Interviewer: The target is the preprotein translocase subunit SecB from Chitinophagaceae: MAQAIPQLQLKALEVLHAAVSVPQEPNVNIGNFHFNINLDTKADAPNKLLVLIVQVEIKNEDQQHMLGSLVLSNIFEIANFEQVITVEYGGNLNVPPQLTEMLANQAIATARGAMFGLFKGTFLHNAVLPLIDMRPQEQQQGQ

The starting design is a 77-residue minibinder: NSPSDKIHFFAHIEPDEDDGNTLNVDVVMYPPGTDFDASIRLVERMLREMPDTRRNRRERRQLRAQLAFLREMRALD

Predicted complex (target, then binder):
Amino acid sequence: MAQAIPQLQLKALEVLHAAVSVPQEPNVNIGNFHFNINLDTKADAPNKLLVLIVQVEIKNEDQQHMLGSLVLSNIFEIANFEQVITVEYGGNLNVPPQLTEMLANQAIATARGAMFGLFKGTFLHNAVLPLIDMRPQEQQQGQ
Amino acid sequence: NSPSDKIHFFAHIEPDEDDGNTLNVDVVMYPPGTDFDASIRLVERMLREMPDTRRNRRERRQLRAQLAFLREMRALD
Repeated sequence: MAQAIPQLQLKALEVLHAAVSVPQEPNVNIGNFHFNINLDTKADAPNKLLVLIVQVEIKNEDQQHMLGSLVLSNIFEIANFEQVITVEYGGNLNVPPQLTEMLANQAIATARGAMFGLFKGTFLHNAVLPLIDMRPQEQQQGQ
Repeated sequence: NSPSDKIHFFAHIEPDEDDGNTLNVDVVMYPPGTDFDASIRLVERMLREMPDTRRNRRERRQLRAQLAFLREMRALD
């Protein structure tokens, strides 16, 4: 039969960490940015919460210099949590793939906006996260 | 209309090998005027200098995909 539609709200949003670091070496190329992003999903089933932690590190192209970082906590409340999310033995979450994709896209978009505001007036003012295709990869080539 | 006239993004997405609830995303921004030959040489050097160990396996996969992307951009430029 049809899956339950998640009754979803954004309950809280918090910047846990943000930093900018200017390289000491004068010849570091800071025109090409490398973004390392970790999306960690956690559940608090008794409180019907799904927590998505986004960690962004901004490095120069060779990844030898940390230029900036952001840690952002997204707390989603799912009123029908038990109909949508299963917490398996061992703590692995069974989240519908469409919900995972939507929440990841929302969390990345929120991080993009947060970075824009937090890094304004710094040398990272142009370090903007692009739109990212979060679908499971079939065959992706660069353009 | 060459690739060096525009901003390009390389993206690579993998589930974390150790934590099933974590997704790893790498994005590289290439601004207008990017010297793709220089970027290719950089990534080739990084791969040569990075030991082929379990700890480095994900990053090496990302670097190989990045290199393929850069070579494609150079060919179009």

Where do they meet?

Designer: The binder's second strand pairs with the target strand running from Phe33 to Thr41. Its first strand rests against target Pro130 and Met134, and its first helix against target Glu61 to Gln63. All structures and outcomes here are computed, not measured. Each trial alters the incumbent, the best binder so far.

Interviewer: With alanine in place of Leu63 and glutamate in place of Leu76, does the binder attach better?

Designer: No, about as before, the prediction says. Both sit in the second helix. Leu63 only grazes target Gln63, and neither Leu76 nor the replacements make lasting contact, so there seems little to lose. The starting design stays.

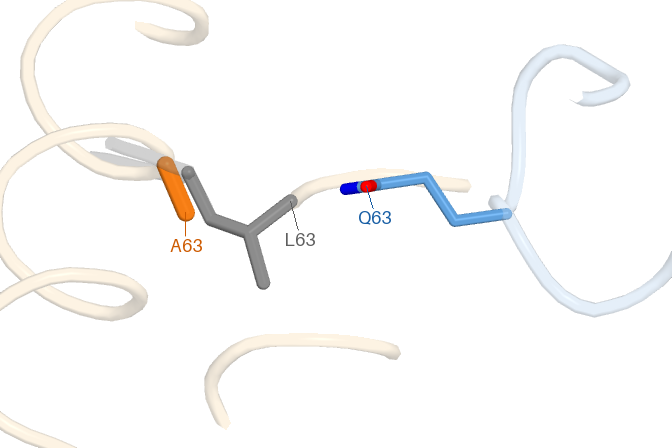
Alanine in place of Leu63 near target Gln63, with the old side chain gray, the new one orange and target residues blue. Here and below, any dashes link polar atoms that lie close in one sampled model; the text follows the consensus of the predictions, so the two can differ.

Interviewer: What's the verdict on valine in place of His8 and isoleucine in place of Leu23?

Designer: Favorable: stronger predicted binding, and this becomes the incumbent. In the first strand, Val8 brushes target Gly142 and Gln143, where histidine had no stable contact. In the second, Ile23 keeps leucine's backbone hydrogen bond and packing with target Leu39. Binder Lys6, Phe9 and Phe69 gain contacts with the target's tail. Both new residues branch at the beta carbon, which suits strands, but neither can be credited separately.

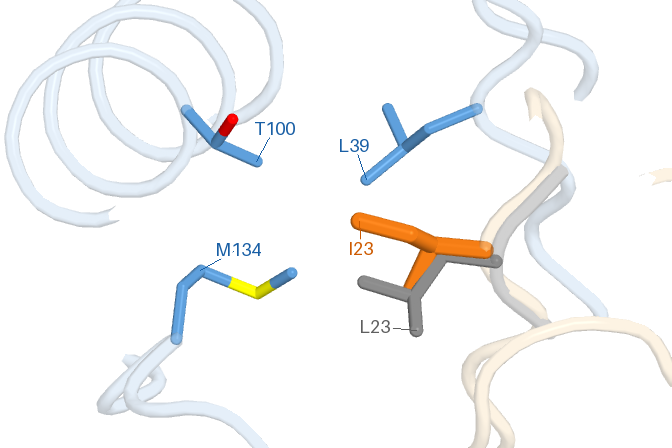
Isoleucine in place of Leu23, with target Leu39, Thr100 and Met134.

Interviewer: Is phenylalanine in place of Leu42 expected to increase affinity?

Designer: No; a large decrease is expected. From the first helix, leucine lies against target Glu61 and Asp62, while the ring reaches only Asp62. Binder Ser39 loses its hydrogen bond to Glu61, and binder Phe9 and Pro31 each lose a contact. The rigid ring may be too bulky here.

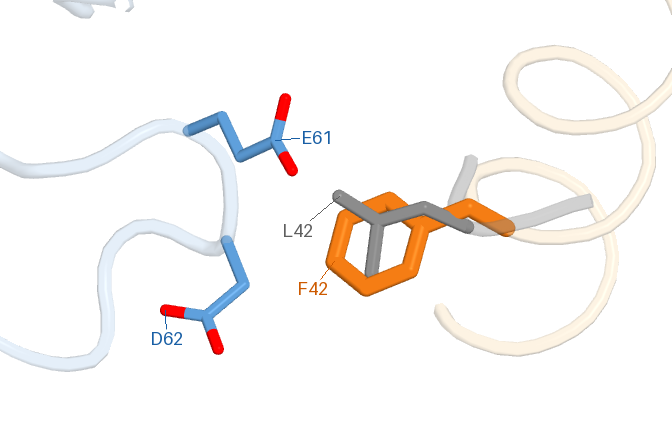
Phenylalanine in place of Leu42, with target Glu61 and Asp62.

Interviewer: What happens with valine in place of Asn21 and proline in place of Gln66?

Designer: Predicted binding deteriorates sharply, and no reliable bound arrangement emerges. Asn21, in the loop before the second strand, hydrogen-bonds to the backbone of target Thr41, Gly91 and Leu93. Valine's side chain cannot form such bonds. Gln66 hardly reaches target His34, but proline could disrupt the second helix. Either might be responsible.

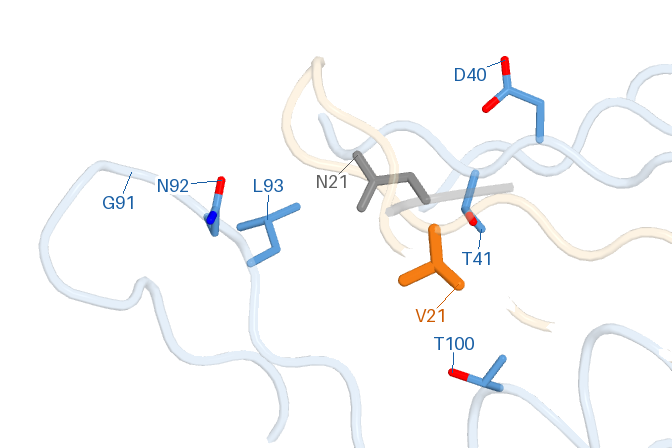
Valine in place of Asn21, with target residues including Thr41, Gly91 and Leu93.

Interviewer: Do valine in place of Ile23 and tyrosine in place of Glu59 favor binding or disfavor it?

Designer: They disfavor it, in the model. Val23 keeps the backbone bond and packing with target Leu39, though with one carbon fewer. Tyr59, in the second helix, gives up a faint touch on target Gln63, and binder Lys6 leaves target Gln143. These small changes don't single out a cause.

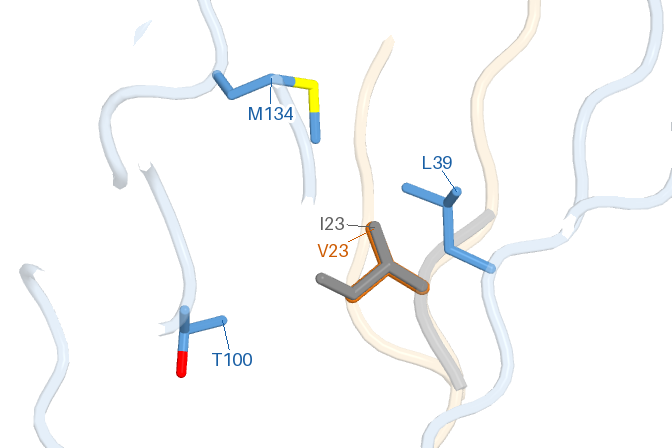
Valine in place of Ile23, with target Leu39, Thr100 and Met134.

Interviewer: Does the binder attach better with aspartate in place of Asn21?

Designer: No, it is predicted to attach less well. The backbone pairing with target Thr41 survives, but the bonds to target Gly91 and Leu93 go, along with packing on Leu93 and two contacts with the tail. Asparagine's amide can donate hydrogen bonds to backbone carbonyls. Aspartate cannot, and neither could valine, so that donor probably matters.

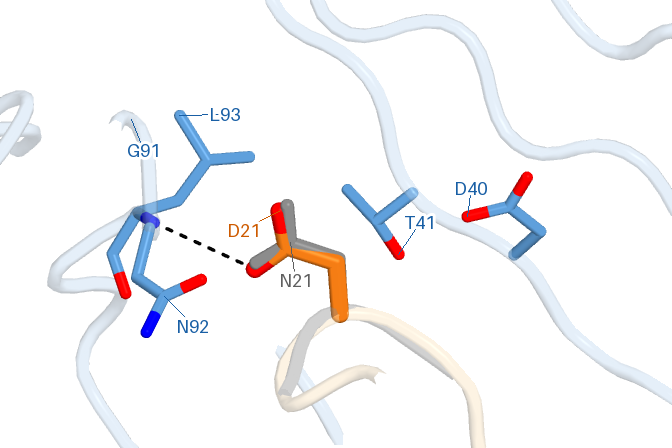
Aspartate in place of Asn21, with target residues including Thr41, Gly91 and Leu93.

Interviewer: And the verdict on tyrosine in place of Phe9 with phenylalanine in place of Met46?

Designer: Unfavorable: weaker computed binding. Tyr9, in the first strand, still meets target Pro130 but loses Gly142, and binder Lys6 loses target Gln143. Phe46, in the first helix, touches target Asp62 as methionine does. The added hydroxyl may unsettle the tail, though the substitution at 46 could also contribute.

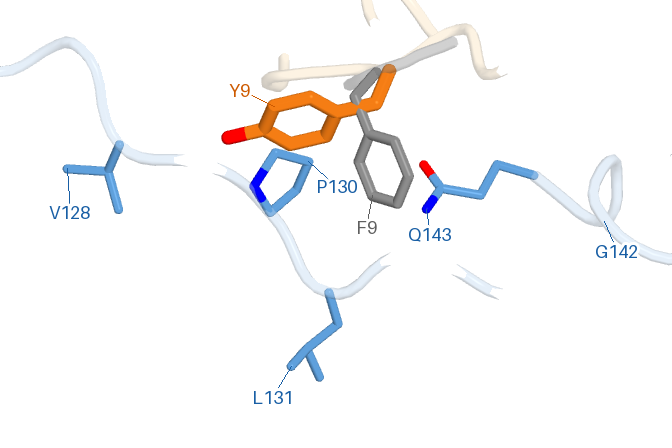
Tyrosine in place of Phe9, with target residues including Pro130, Gly142 and Gln143.

Interviewer: Should glutamate in place of Ile7 and phenylalanine in place of Asn24 increase affinity?

Designer: Yes, an increase is expected, and both enter the incumbent. Asn24 only skims target Ile37 and Asn38, whereas Phe24 packs against Asn38, plausibly covering it with the flat ring. Glu7, in a loop, stays at the fringe, near target Gly142 and Gln143. Phenylalanine shows the clearer gain in contact, but it isn't tested alone.

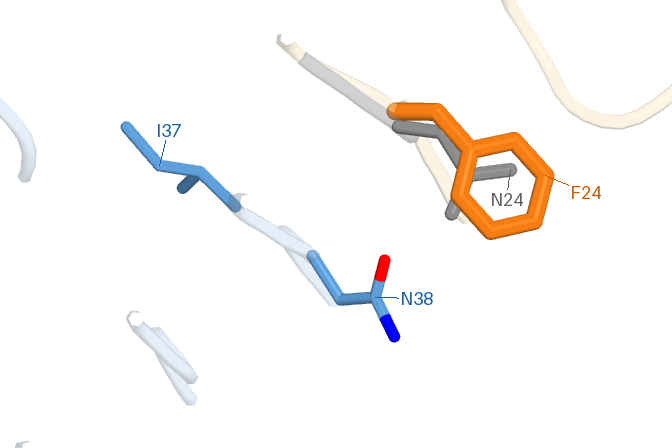
Phenylalanine in place of Asn24, with target Ile37 and Asn38.

Interviewer: What happens when the binder carries glutamate in place of Val25?

Designer: Predicted binding drops steeply. Val25, midway along the second strand, pairs with target Ile37 and nestles against Ile37 and Met134. Glutamate keeps those contacts and adds target Ile132, but binder Ile23 loses its packing on target Leu39. Putting a charge among hydrophobic side chains probably costs more than the extra contact returns.

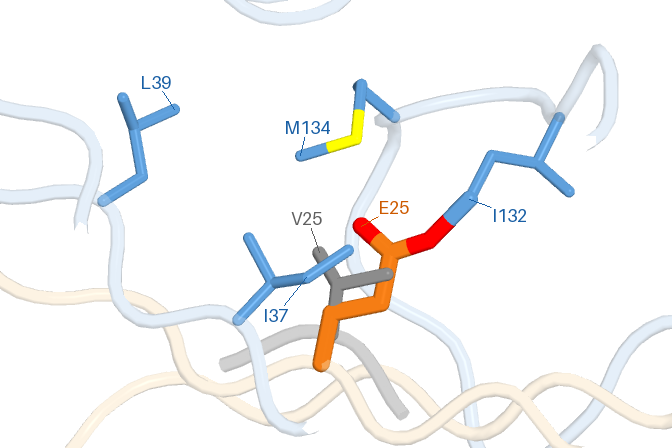
Glutamate in place of Val25, with target Ile37, Leu39, Ile132 and Met134.

Interviewer: Do tyrosine in place of Val25 and leucine in place of Thr34 favor binding?

Designer: They strongly disfavor it, by prediction. Tyr25 adds a contact with target Leu39, but binder Ile23 comes off that residue, Ile13 comes off target Met134, and Asp26 loses its bond to target His34. Loop position 34 only grazes target Asn32 either way. Together with the glutamate result, this suggests that 25 needs something small and nonpolar.

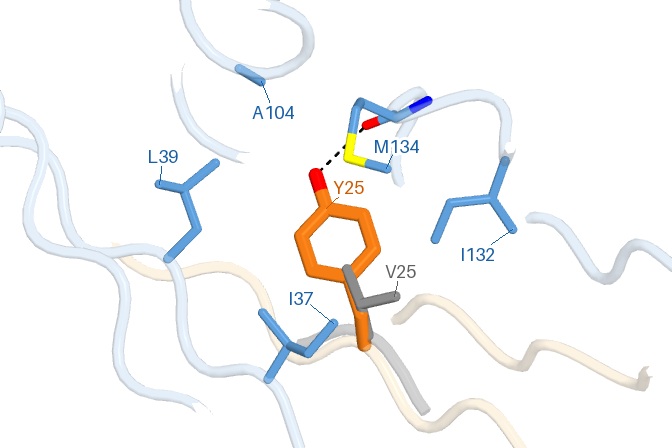
Tyrosine in place of Val25, with target residues including Ile37, Leu39 and Met134.

Interviewer: Is attachment better with threonine in place of Glu7 and lysine in place of Met46?

Designer: No, it is modelled as weaker. Lys46 bonds to the backbone of target Asp62 but gives up methionine's packing on Asp62 and Gln63. Thr7 makes no lasting contact, and binder Lys6 and Phe9 lose contacts with the tail. A positive charge beside an acidic loop looks attractive, yet this pair brings no net benefit.

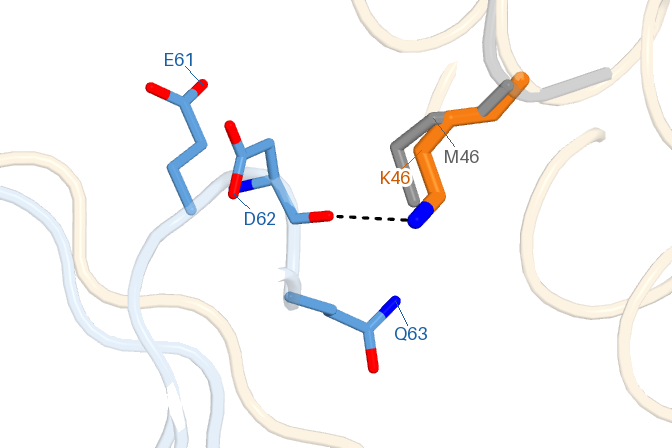
Lysine in place of Met46, with target Glu61, Asp62 and Gln63.

Interviewer: What's the verdict on glutamine in place of both His12 and Leu42?

Designer: Unfavorable: weaker predicted binding. Position 12, in the first strand, still just touches target Glu138 and Gln139, and 42 still packs against target Glu61 and Asp62. The contacts don't explain the decline, although a preference for a nonpolar residue at 42 would fit.

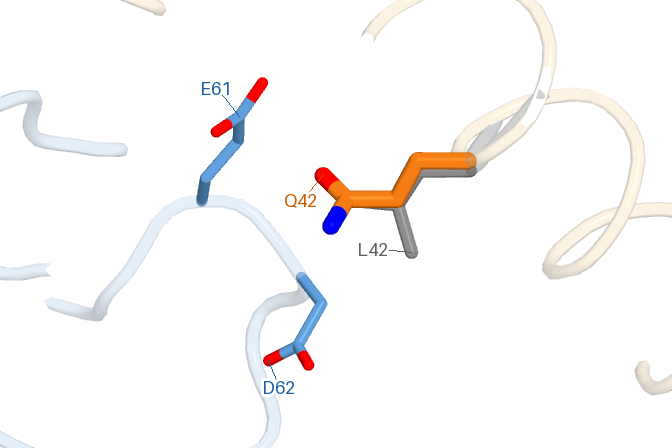
Glutamine in place of Leu42, with target Glu61 and Asp62.

Interviewer: Is methionine in place of Pro31 expected to increase affinity?

Designer: Yes, an increase is expected, making this the incumbent. Proline, in the loop after the second strand, rests on target Gly31 and Asn32. Met31 instead makes a backbone hydrogen bond to Asn32, and binder Thr34 gains a bond to it too. Removing proline frees a backbone NH and loosens the loop, which may matter more than methionine's side chain.

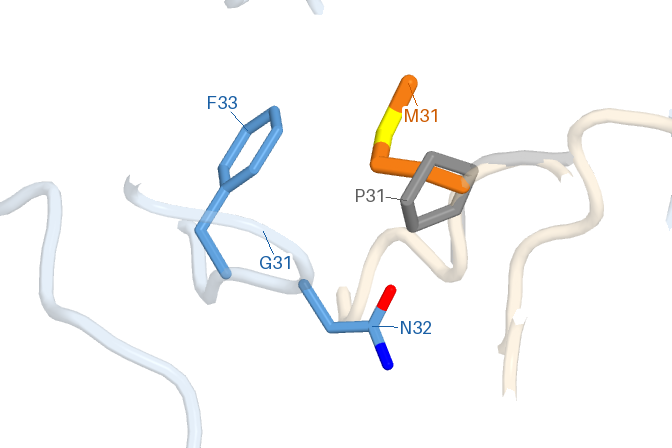
Methionine in place of Pro31, with target Gly31, Asn32 and Phe33.

Interviewer: What happens with methionine in place of Leu42?

Designer: Binding probably stays level in the model, so leucine remains. Methionine preserves the packing on target Glu61 and Asp62. Being nonpolar and flexible, it can presumably fit where phenylalanine fits poorly.

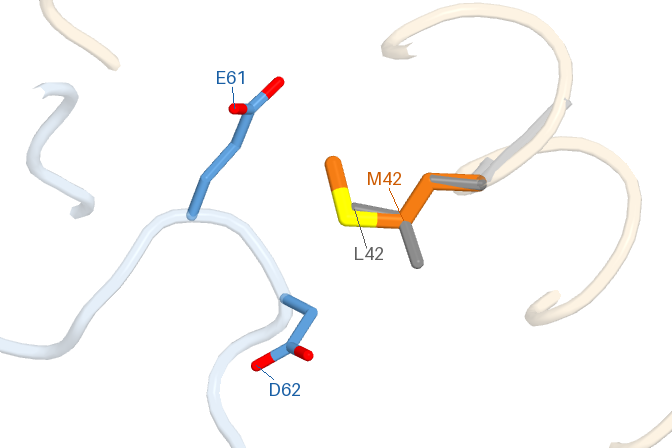
Methionine in place of Leu42, with target Glu61 and Asp62.

Interviewer: Do glutamate in place of Ala11 and methionine in place of Asp26 favor binding or disfavor it?

Designer: The prediction is that they disfavor it. Ala11 pairs its backbone with target Gln140. Glu11 loses that bond and lies against hydrophobic target Ile132, while binder Lys6 and Phe9 lose tail contacts. Met26 trades a hydrogen bond to target Asn36 for packing on His34. Disturbed pairing along the first strand is a plausible cause, but it isn't isolated.

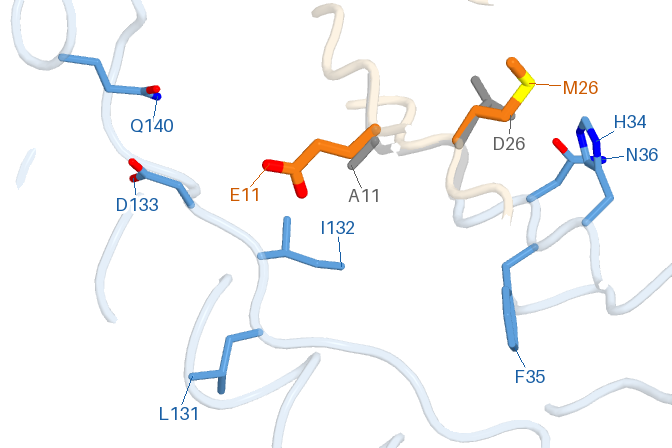
Glutamate in place of Ala11 and methionine in place of Asp26, with target residues including His34, Asn36, Ile132 and Gln140.

Interviewer: Does the binder attach better with valine in place of Ile13 and leucine in place of Gly20?

Designer: No, about as before by prediction, so neither is kept. Val13 holds target Met134, adds Arg135, and shifts its backbone bond from Glu138 to Gln137. Leu20 loses the loop's slight touch on target Asn92. Binder Lys6 and Phe9 again lose tail contacts, so that loss alone need not be costly.

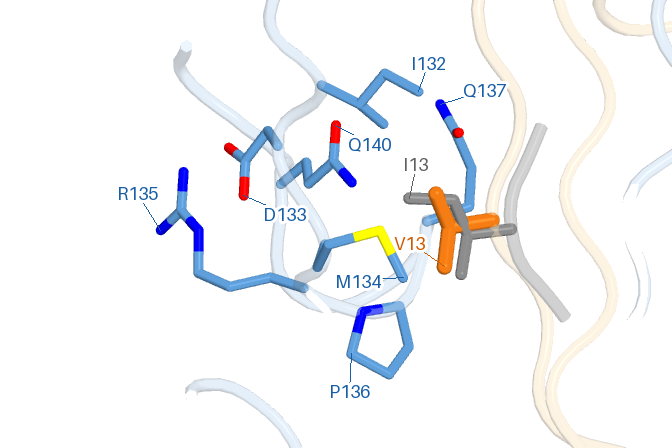
Valine in place of Ile13, with target residues including Met134, Arg135 and Gln137.

Interviewer: What's the verdict on threonine in place of Asp26 and histidine in place of Ala65?

Designer: Indifferent: no real change is predicted, and the incumbent stands. Thr26 exchanges the bond to target Asn36 for packing on His34, and His65, in the second helix, meets target Gln139 as alanine does. The Asn36 bond appears replaceable.

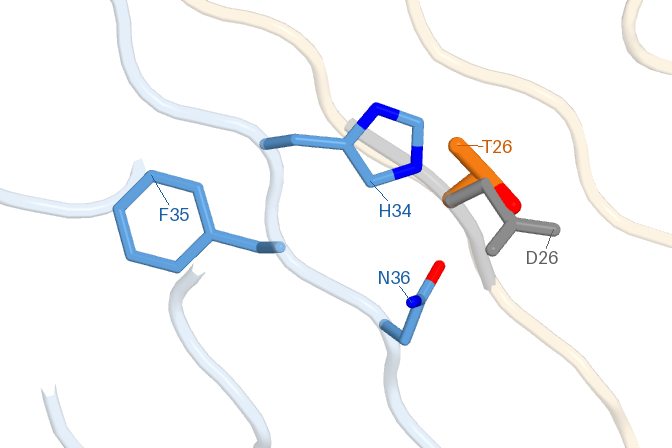
Threonine in place of Asp26, with target His34, Phe35 and Asn36.

Interviewer: Which design comes out best overall?

Designer: The one carrying Glu7, Val8, Ile23, Phe24 and Met31. It is predicted to bind far better than the start, with a confidently modelled interface: NSPSDKEVFFAHIEPDEDDGNTIFVDVVMYMPGTDFDASIRLVERMLREMPDTRRNRRERRQLRAQLAFLREMRALD

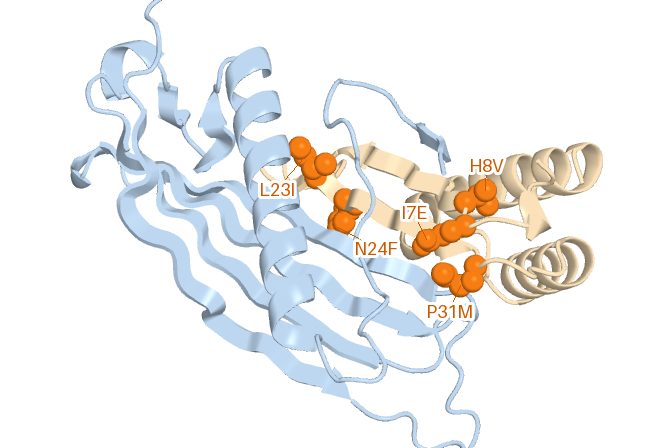
The final complex, with the target pale blue, the binder pale orange and the side chains that differ from the start as orange spheres.

Interviewer: So what does this target want from a binder?

Designer: The predictions favor backbone pairing on two fronts: binder positions 21 to 29 along target Thr41 to Phe33, and 9, 11 and 13 along the target's tail. Hydrophobic side chains accompany that pairing, with Ile23 on target Leu39, compact Val25 on Ile37 and Met134, and Phe9, Val27 and Met29 around Pro130.

They also favor asparagine at 21 for the backbone of target Gly91 and Leu93, a loop at 31 free to bond with target Asn32, and leucine or methionine at 42. Phenylalanine at 24 looks useful, though it arrives in a pair.

Avoid charge or bulk at 25, an aromatic ring at 42, and losing the amide at 21. Glutamate at 11 and proline within the second helix are also suspect, on paired substitutions only.